The target was a bacterial peroxiredoxin.

Target sequence: MAKKLIIIMVNTDPRNGEELGAPFFQATVAAAMDYEVDVVCTATSGQLMKKGFAEKLVVKPGSPKTVYDFIKDAHEAGAKFYCCSPNLDLFDMTADDLIPECEGIVGGAKVMEDIMEDDDVRVLTY

Starting nanobody (VHH), numbered sequentially along the chain: QVQLVESGGGLVQAGGSLRLSCAASGSILEFNLRGWYRQAPGKQRELVAVILLSGLIIYADSVEGRSTISSDNAKNTVYLQLSSLKPEDTAVYYCNALRIGFAGGGGNERYWGQGTQVTVSS

Structure prediction before any mutation:
């Protein structure tokens, strides 16, 4: 039986806030259901882990709830966020630029080991 | 160490209602998530209802519309009101609270109560 969900943010354009609610809400629900949940922000989505970025985005126009609020909800439910190591160079970031909800930096090898070597893992991509 | 104590379980006829209480030994505002799970014999423990510090509430589909979770912060107590009870709701109900960790700190800390039995007779 699956014990862990990995959500990989790779295809979602962070300028399109409407597309960002579902992955973080799904992370929140899965974590609330007491599954282990990792959210790995890769490619252009790595910017979501940078201080000041997600709080300027909304999922629904006119809503007071920002994309950062969705990230915080997922984190409060127990989900763990990671920034992919190439994103630091791509976006001129240091570890000090990461939001406090970000657990840290991961390389592609660790993510692939989790996916390929553990039968109890499920993967969603966004 | 935080202790969680459930009460309010018991035997009830189908169609009835119960209110479960979970008293925390410390402030429930220290927890990012708190709520209720249940485990029926031979089944895995499943979510019933949780509430986050943000105020977000998540219900399992099986109890949505028949349950209300609430928090009394002054009494450090979380309540679950169940109505229109069915025999399928028979389970041990567990209170749970989660304190999250941040980067560079320890991991998440999850606390469970010892459970309260709810039995719904047909």
């Amino acid at each position: 039986m699956a014990k862990k969900l990995i959500i990989i943010m790779v295809n979602t354009d962070p300028r399109n806030g409407e597309e960002l609610g579902a992955p973080f809400f799904q992370a929140t629900v899965a974590a609330a259901m007491d599954y282990e949940v990792d959210v790995v922000c890769t490619a252009t989505s790595g910017q979501l882990m940078k201080k000041g970025f997600a709080e300027k985005l909304v999922v629904k126009p006119g809503s007071p709830k920002t994309v950062y609020d969705f990230i915080k909800d997922a984190h409060e439910a127990g989900a763990k966020f990671y920034c992919c190591s190439p994103n630091l160079d791509l976006f001129d970031m240091t570890a000090d630029d990461l939001i406090p909800e970000c657990e840290g930096i991961v390389g592609g090898a660790k993510v692939m080991e989790d996916i390929m070597e553990d039968d109890d893992v499920r993967v969603l991509t966004y | 160490q935080v202790q969680l104590v459930e009460s309010g379980g018991g035997l009830v006829q189908a169609g009835g209602s119960l209110r479960l209480s979970c008293a925390a030994s410390g402030s429930i505002l220290e927890f990012n998530l708190r709520g209720w799970y249940r485990q029926a014999p031979g089944k895995q423990r499943e979510l019933v209802a949780v509430i986050l510090l943000s105020g977000l509430i998540i219900y399992a589909d099986s109890v949505e519309g028949r349950s209300t979770i609430s928090s009394d912060n002054a009494k450090n107590t979380v309540y679950l009101q169940l109505s229109s009870l069915k025999p399928e709701d028979t389970a041990v109900y567990y209170c749970n609270a989660l304190r999250i960790g941040f980067a560079g700190g320890g991991g998440n800390e999850r606390y469970w109560g010892q459970g309260t039995q709810v039995t719904v007779s047909s």

All structures and binding outcomes described here were computed rather than measured.

## Trial 1

The binder mutations Leu53→Lys/Gly106→Asn replaced a CDR2 leucine that grazed the target's Glu76 and a CDR3 glycine with no stable contact. Predicted affinity was essentially unchanged, so the starting design remained the incumbent, the best design so far. Lys53 formed a backbone hydrogen bond to Glu76, which requires no particular side chain, and Asn106 found no partner. The binder's Asn108 lost its hydrogen bond to the target's Gly78 backbone.

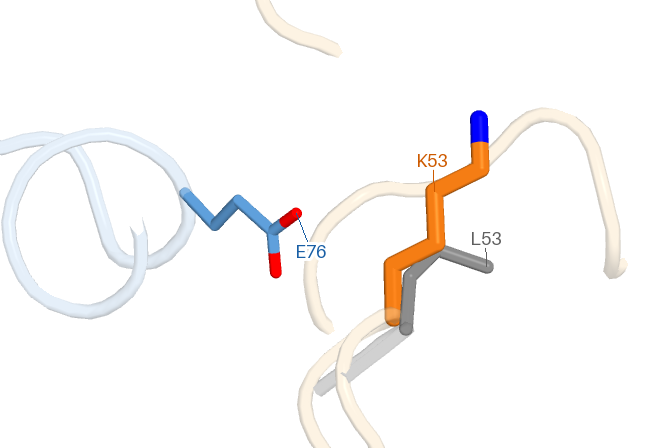
Leu53→Lys beside Glu76, with the old side chain in gray, the new one in orange and target residues in blue. The close-ups each come from a single predicted structure, whose polar contacts are dashed; the text counts only contacts that most of the models share.

## Trial 2

Ile100→Leu/Phe102→Ser altered two CDR3 residues. The isoleucine had rested against the target's His75 and Glu76, and the phenylalanine against its His75 and Pro100. The variant was predicted to bind about as well as the incumbent and was not kept. Leu100 retained only His75, and Ser102 made no lasting contact, while binder Leu53 and Gly104 gained backbone hydrogen bonds. The aromatic ring therefore appeared dispensable.

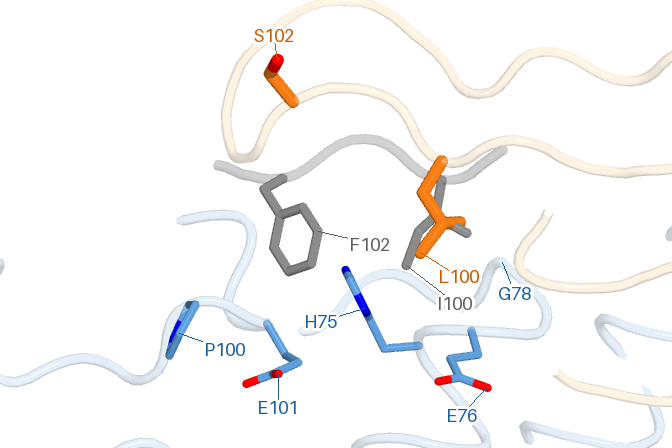
Ile100→Leu/Phe102→Ser near the target's His75, Glu76 and Pro100.

## Trial 3

Leu33→Ala/Leu52→Tyr/Ile58→Phe changed three aliphatic residues facing the target's helices. Leu33, in CDR1, had touched Ala32 and Ala77; in CDR2, Leu52 had touched Asp73 and Ala77, and Ile58 had touched Thr28 and Val29. The modelled interface deteriorated sharply, and no reliable binding arrangement emerged. Shortening one side chain while enlarging two may have spoiled the fit against this largely small-residue surface.

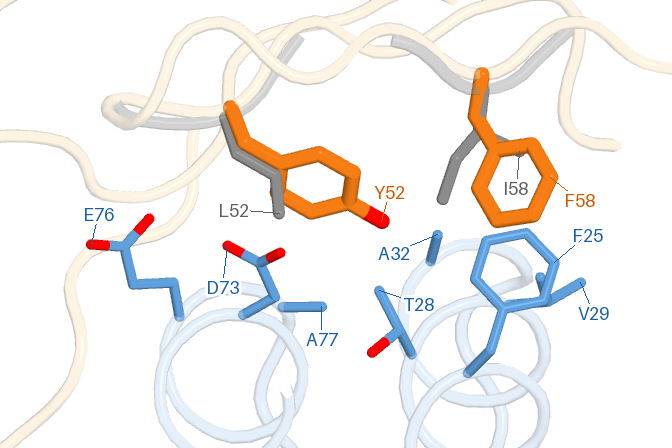
Leu52→Tyr/Ile58→Phe laid onto the incumbent's pose, near target Thr28, Val29, Asp73 and Ala77.

## Trial 4

In Leu52→Phe/Asn108→Asp, the leucine had lain against the target's Asp73 and Ala77, and the CDR3 asparagine had hydrogen-bonded to its Gly78 backbone. Predicted affinity decreased greatly. Asp108 formed a salt bridge with target Lys80, and Phe52 met Thr28, Glu76 and Ala77. However, binder Leu33 lost both alanine contacts and Ser54 lost its hydrogen bond to Asp73, suggesting that the larger ring displaced its neighbours.

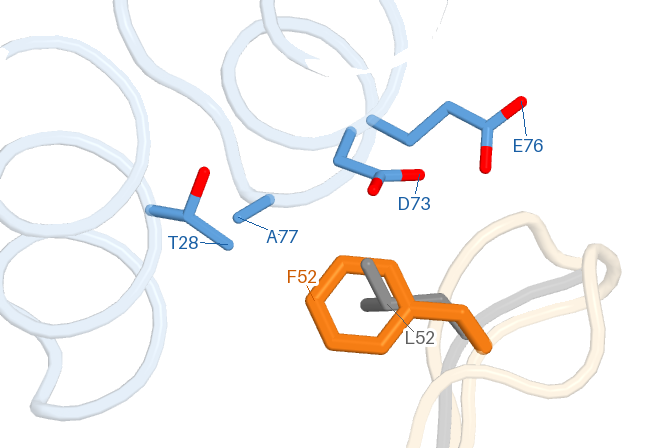
Leu52→Phe among target Thr28, Asp73, Glu76 and Ala77.

## Trial 5

Leu53→Ile/Ile100→Thr exchanged a residue that brushed the target's Glu76 and one that leaned on His75 and Glu76. The modelled interface neither improved nor deteriorated appreciably, and the incumbent stood. Ile53 settled against Glu76, and Thr100 preserved both original contacts, probably because threonine shares the β-branched shape of isoleucine.

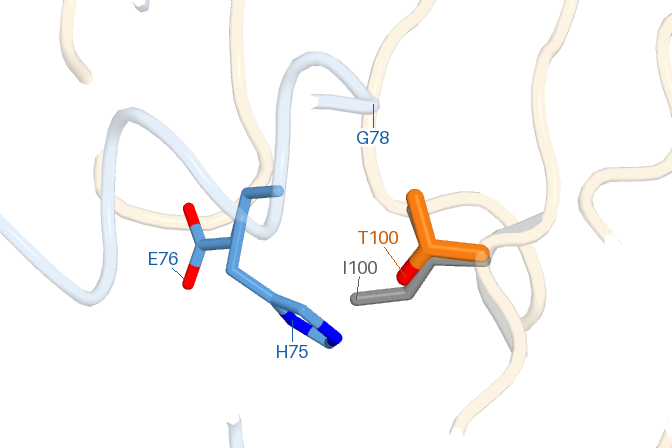
Ile100→Thr beside target His75, Glu76 and Gly78.

## Trial 6

Leu98→Phe/Gly101→Asn/Ala103→Glu fell within CDR3, where the original residues had respectively contacted the target's Ala77, skimmed its His75 and rested on its Glu103. This variant was predicted to bind worse. Phe98 reached Ala77 and Gly78, but the other two new residues had no steady partner, and binder Asn108 lost its bond to Gly78. Crowding by the ring, reduced loop flexibility or repulsion between the new glutamate and the target's Glu103 could each have contributed.

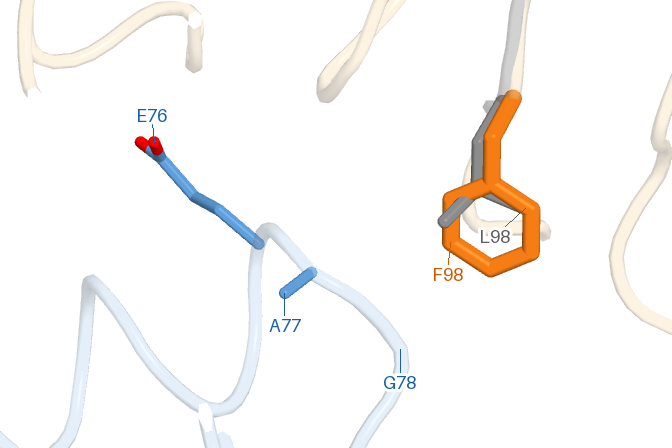
Leu98→Phe against target Glu76, Ala77 and Gly78.

## Trial 7

Leu33→Ile/Phe102→Leu/Asn108→Ser involved residues that had contacted, in turn, the target's Ala32 and Ala77, its His75 and Pro100, and its Gly78 backbone. Predicted affinity decreased steeply, and the binder could not be placed with confidence. Since position 102 had already tolerated serine, altered branching at 33 or shorter reach at 108 seemed the likelier cause.

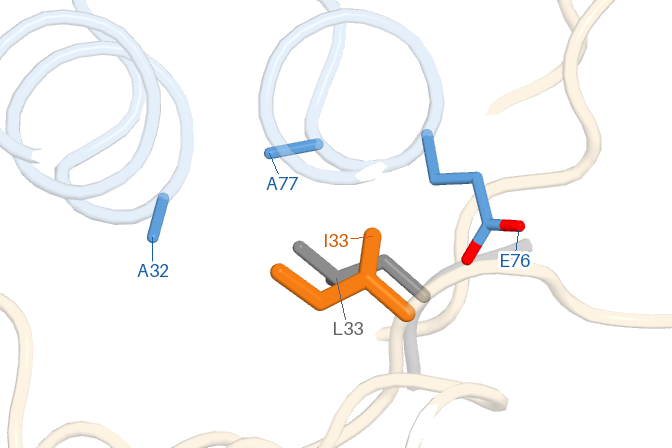
Leu33→Ile near target Ala32, Glu76 and Ala77.

## Trial 8

Val50→Thr/Leu52→Thr introduced two hydroxyl groups into CDR2. The valine had only just reached the target's Ala32, whereas the leucine sat against Asp73 and Ala77. The design was predicted to bind much worse and yielded no dependable model of the complex. Threonine is shorter and more polar than leucine and may have left Ala77 poorly covered, although the effect of Thr50 could not be separated.

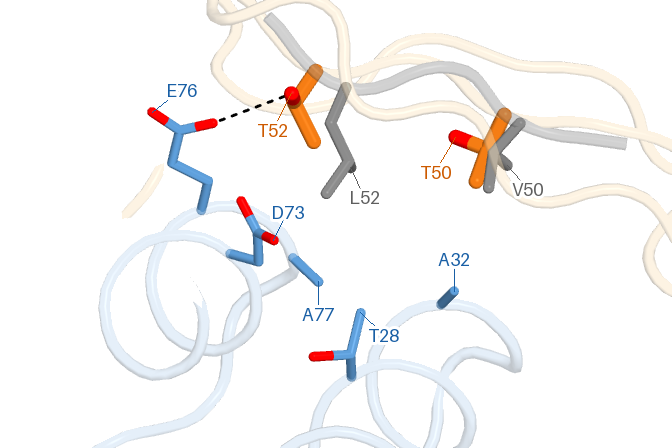
Val50→Thr/Leu52→Thr near target Ala32, Asp73 and Ala77.

## Trial 9

Leu56→Ala/Ile100→His replaced a CDR2 leucine lying on the target's Asp73 and the isoleucine beside His75 and Glu76. The modelled interface deteriorated. His100 touched and hydrogen-bonded to His75 but gave up Glu76, and Ala56 scarcely reached Asp73. The new polar interaction apparently did not compensate for the lost packing.

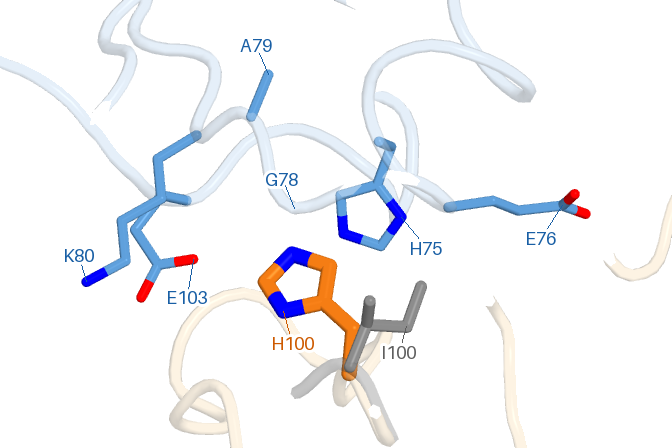
Ile100→His near target His75, Glu76 and Gly78.

## Trial 10

Both leucines in Leu52→Thr/Leu56→Glu had contacted the target's Asp73, and Leu52 had also covered Ala77. A large decrease in predicted affinity followed, with no trustworthy pose. The pair plausibly removed nonpolar packing while bringing a negative charge close to the carboxylate of Asp73.

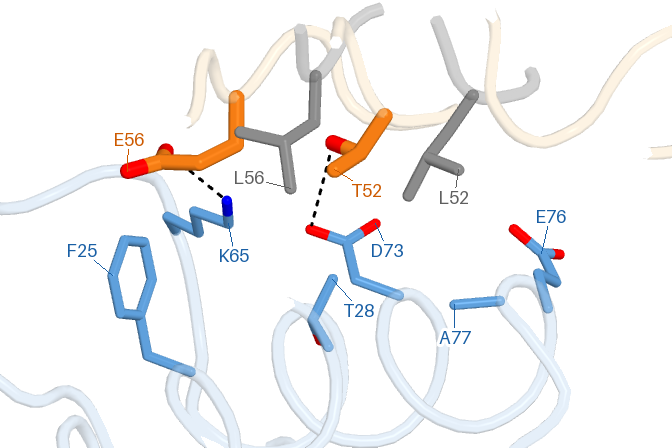
Leu52→Thr/Leu56→Glu near target Thr28, Lys65, Asp73 and Ala77.

## Trial 11

Leu53→Arg/Phe102→Pro/Asn108→Arg replaced the leucine at the edge of the target's Glu76, the ring against its His75 and Pro100, and the asparagine bonded to its Gly78 backbone. Predicted affinity increased, and this design became the incumbent.

Arg53 formed a salt bridge with Glu76, to which the binder's Asn32 now also hydrogen-bonded. Pro102 made no stable contact. Arg108 hydrogen-bonded to the backbone of target Gly78 and Ala79, lay against Gly78 and Lys80, and paired with Glu103. Its length and multiple hydrogen-bond donors seemed well suited to bridging backbone carbonyls and an acid, although none of the three mutations was tested alone.

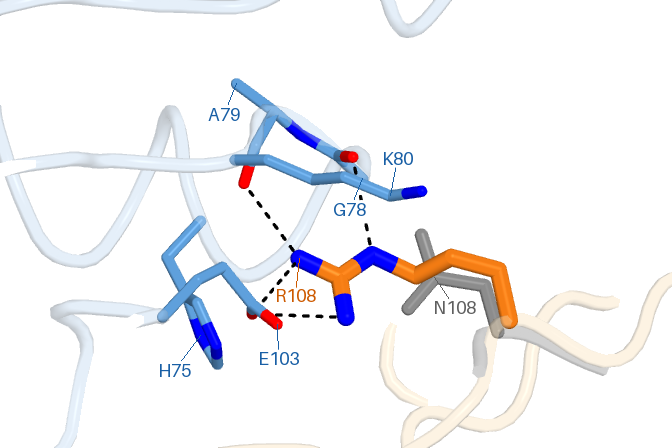
Asn108→Arg among target Gly78, Ala79, Lys80 and Glu103.

## Trial 12

Leu33→Phe/Leu52→Pro/Leu56→Ala removed three leucines from the new incumbent. The first had touched the target's Ala32 and Ala77, the second Asp73, Glu76 and Ala77, and the third Asp73. The modelled interface deteriorated severely, leaving the binder's placement uncertain. A rigid ring at 33, a proline constraining CDR2 and a truncation at 56 were all credible causes.

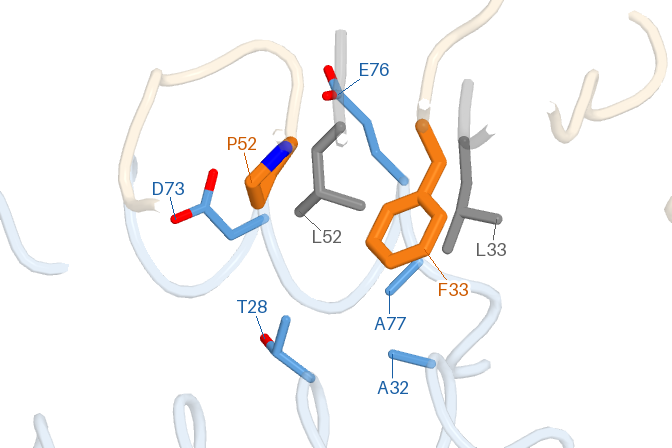
Leu33→Phe/Leu52→Pro near target Ala32, Asp73, Glu76 and Ala77.

## Trial 13

Leu56→Thr/Ile100→Lys/Gly105→Ala changed residues that had respectively rested on the target's Asp73, touched His75 and Glu76, and grazed Glu103. The variant was predicted to bind far worse. Thr56 kept its contact with Asp73 and added a hydrogen bond, and Ala105 remained peripheral. Lys100, however, had no consistent partner, while binder Asn32 lost its hydrogen bond to Glu76 and Arg53 its salt bridge. The loss probably reflected this disruption around Glu76.

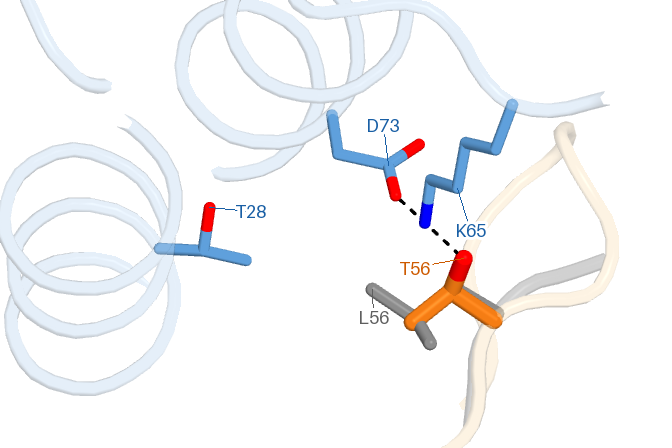
Leu56→Thr beside target Thr28, Lys65 and Asp73.

## Trial 14

Before Leu52→Phe/Ser54→Asp/Gly106→Glu, the leucine had spanned the target's Asp73, Glu76 and Ala77, the serine had hydrogen-bonded to Asp73, and the glycine had brushed Glu103. Predicted affinity decreased markedly. Phe52 again met Thr28 instead of Asp73, Asp54 placed a like charge beside Asp73, and Glu106 had no stable partner. Binder Ile58 lost contact with Thr28, and the Arg53 salt bridge disappeared. Crowding and repulsion likely acted together.

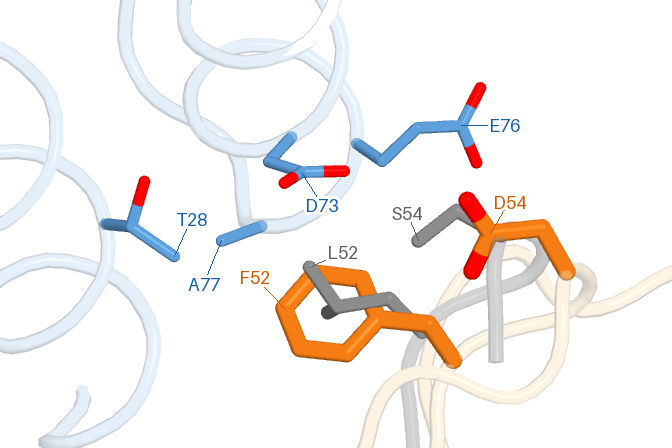
Leu52→Phe/Ser54→Asp near target Thr28, Asp73, Glu76 and Ala77.

## Trial 15

Leu56→Phe/Ile100→Tyr/Arg108→Phe put aromatic rings in place of the leucine on the target's Asp73, the isoleucine on His75 and Glu76, and the arginine linking Gly78, Ala79, Lys80 and Glu103. The modelled interface deteriorated greatly. Phe56 shifted to target Phe25 and Thr28, and Tyr100 retained only His75. Phe108 lay against His75, Gly78 and Lys80 but could supply neither the hydrogen bonds nor the salt bridge of arginine. Binder Arg110 also lost a hydrogen bond to the Ala31 backbone. Ring packing appeared to be a poor substitute for these polar interactions.

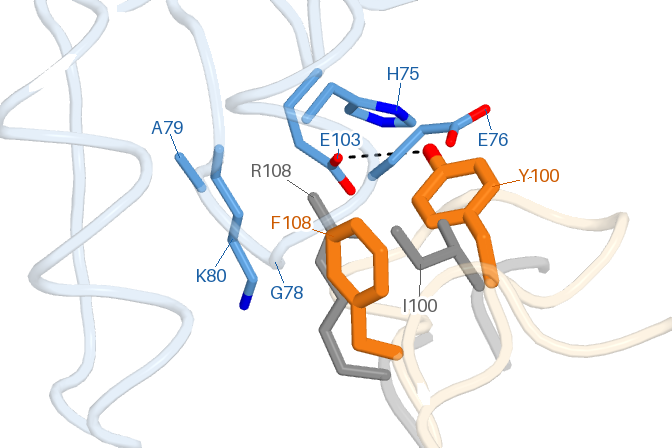
Ile100→Tyr/Arg108→Phe near target His75, Gly78, Lys80 and Glu103.

## Trial 16

Asn32→Lys/Leu52→His/Leu98→Thr touched all three CDRs. The asparagine had hydrogen-bonded to the target's Glu76, Leu52 had contacted Asp73, Glu76 and Ala77, and Leu98 had rested on Ala77. This design was predicted to bind much worse, and no convincing complex was obtained. Making both leucines polar may have weakened the packing around Ala77.

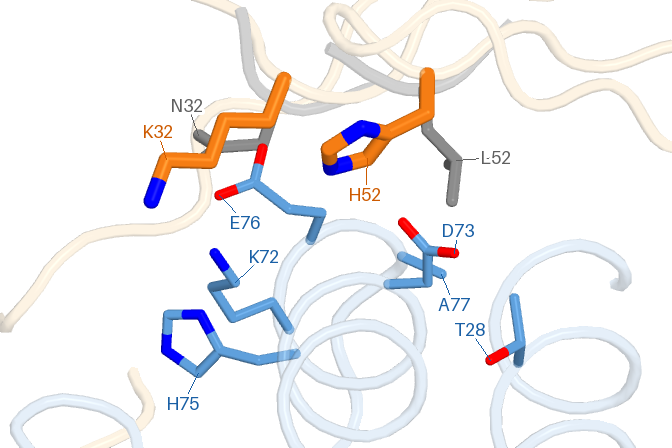
Asn32→Lys/Leu52→His laid onto the incumbent's pose, near target Asp73, Glu76 and Ala77.

## Trial 17

In Leu33→Arg/Arg110→Lys, the leucine had contacted the target's Ala32 and Ala77. The CDR3 arginine had lain against Asp34, forming a salt bridge with it and a hydrogen bond to the Ala31 backbone. The modelled interface improved, and the variant became the incumbent.

Arg33 kept the Ala77 contact, hydrogen-bonded to the backbone of Ala31 and Ala77, and formed a salt bridge with Asp34. Lys110 also paired with Asp34, while binder Leu98 left Ala77. Unlike the alanine, isoleucine and phenylalanine tried at 33, arginine could combine an aliphatic stem for packing with a charged tip. The shorter lysine may have made room for it, so the gain belonged to the pair.

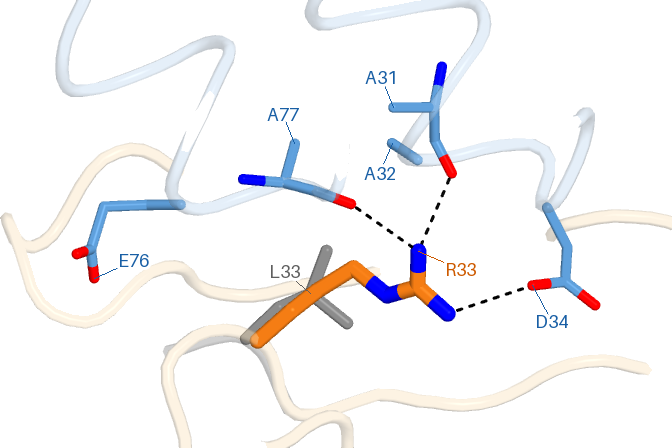
Leu33→Arg among target Ala31, Ala32, Asp34 and Ala77.

## Trial 18

Asn32→Leu/Arg53→Glu replaced two partners of the target's Glu76, one hydrogen-bonded and the other salt-bridged. Predicted affinity stayed about level, and the incumbent was retained. Leu32 still touched Glu76. Glu53 brought a like charge close to it but formed a backbone hydrogen bond, as did binder Ser54. The contacts did not fully explain this tolerance, which suggested that the Arg53 salt bridge had contributed little.

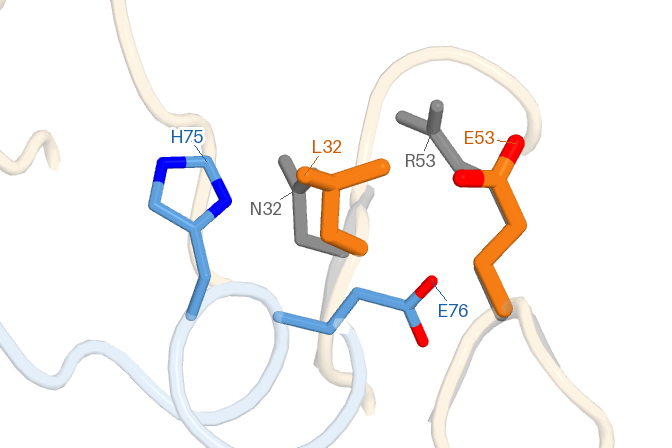
Asn32→Leu/Arg53→Glu beside target His75 and Glu76.

## The final design

The best design came from trial 17 and carried Leu33→Arg/Leu53→Arg/Phe102→Pro/Asn108→Arg/Arg110→Lys. It was predicted to bind better than the starting nanobody, with a confidently modelled interface.

Final sequence: QVQLVESGGGLVQAGGSLRLSCAASGSILEFNRRGWYRQAPGKQRELVAVILRSGLIIYADSVEGRSTISSDNAKNTVYLQLSSLKPEDTAVYYCNALRIGPAGGGGREKYWGQGTQVTVSS

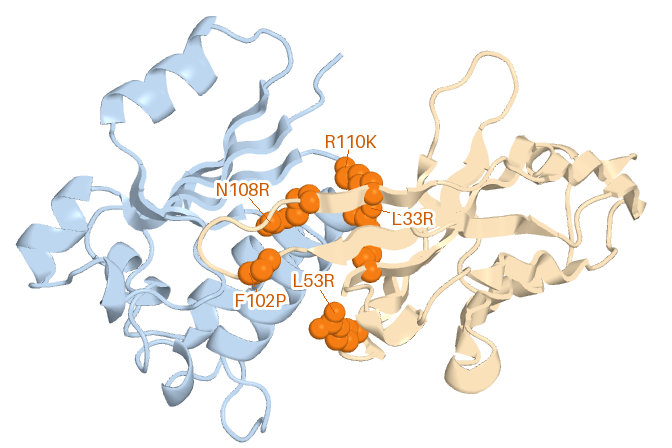
The final complex, with the target in pale blue, the binder in pale orange and side chains differing from the start as orange spheres.

The predictions favored long, basic side chains where an acid and exposed target backbone could be engaged together: Arg33 at Asp34, Ala31 and Ala77, supported by Lys110, and Arg108 at Glu103, Gly78 and Ala79. Positive charge alone was not enough, since Lys100 found no partner and position 53 tolerated either charge.

Against the target's Asp73–Ala77 helix, the predictions favored aliphatic packing by Leu52 and Leu56, a small hydrogen-bond donor at 54, and a compact, branched residue at 100. Every variant lacking either leucine was predicted to bind worse, although each carried other mutations. Binder Ile58 and the framework residues Tyr37 and Leu47 completed the interface at target Thr28, Ala32 and Met33, respectively, while position 102 needed no ring.

The changes to avoid, on these predictions, were bulkier, shorter or polar replacements for Leu52, acidic residues facing Asp73, and the exchange of the polar network at 108 for aromatic packing.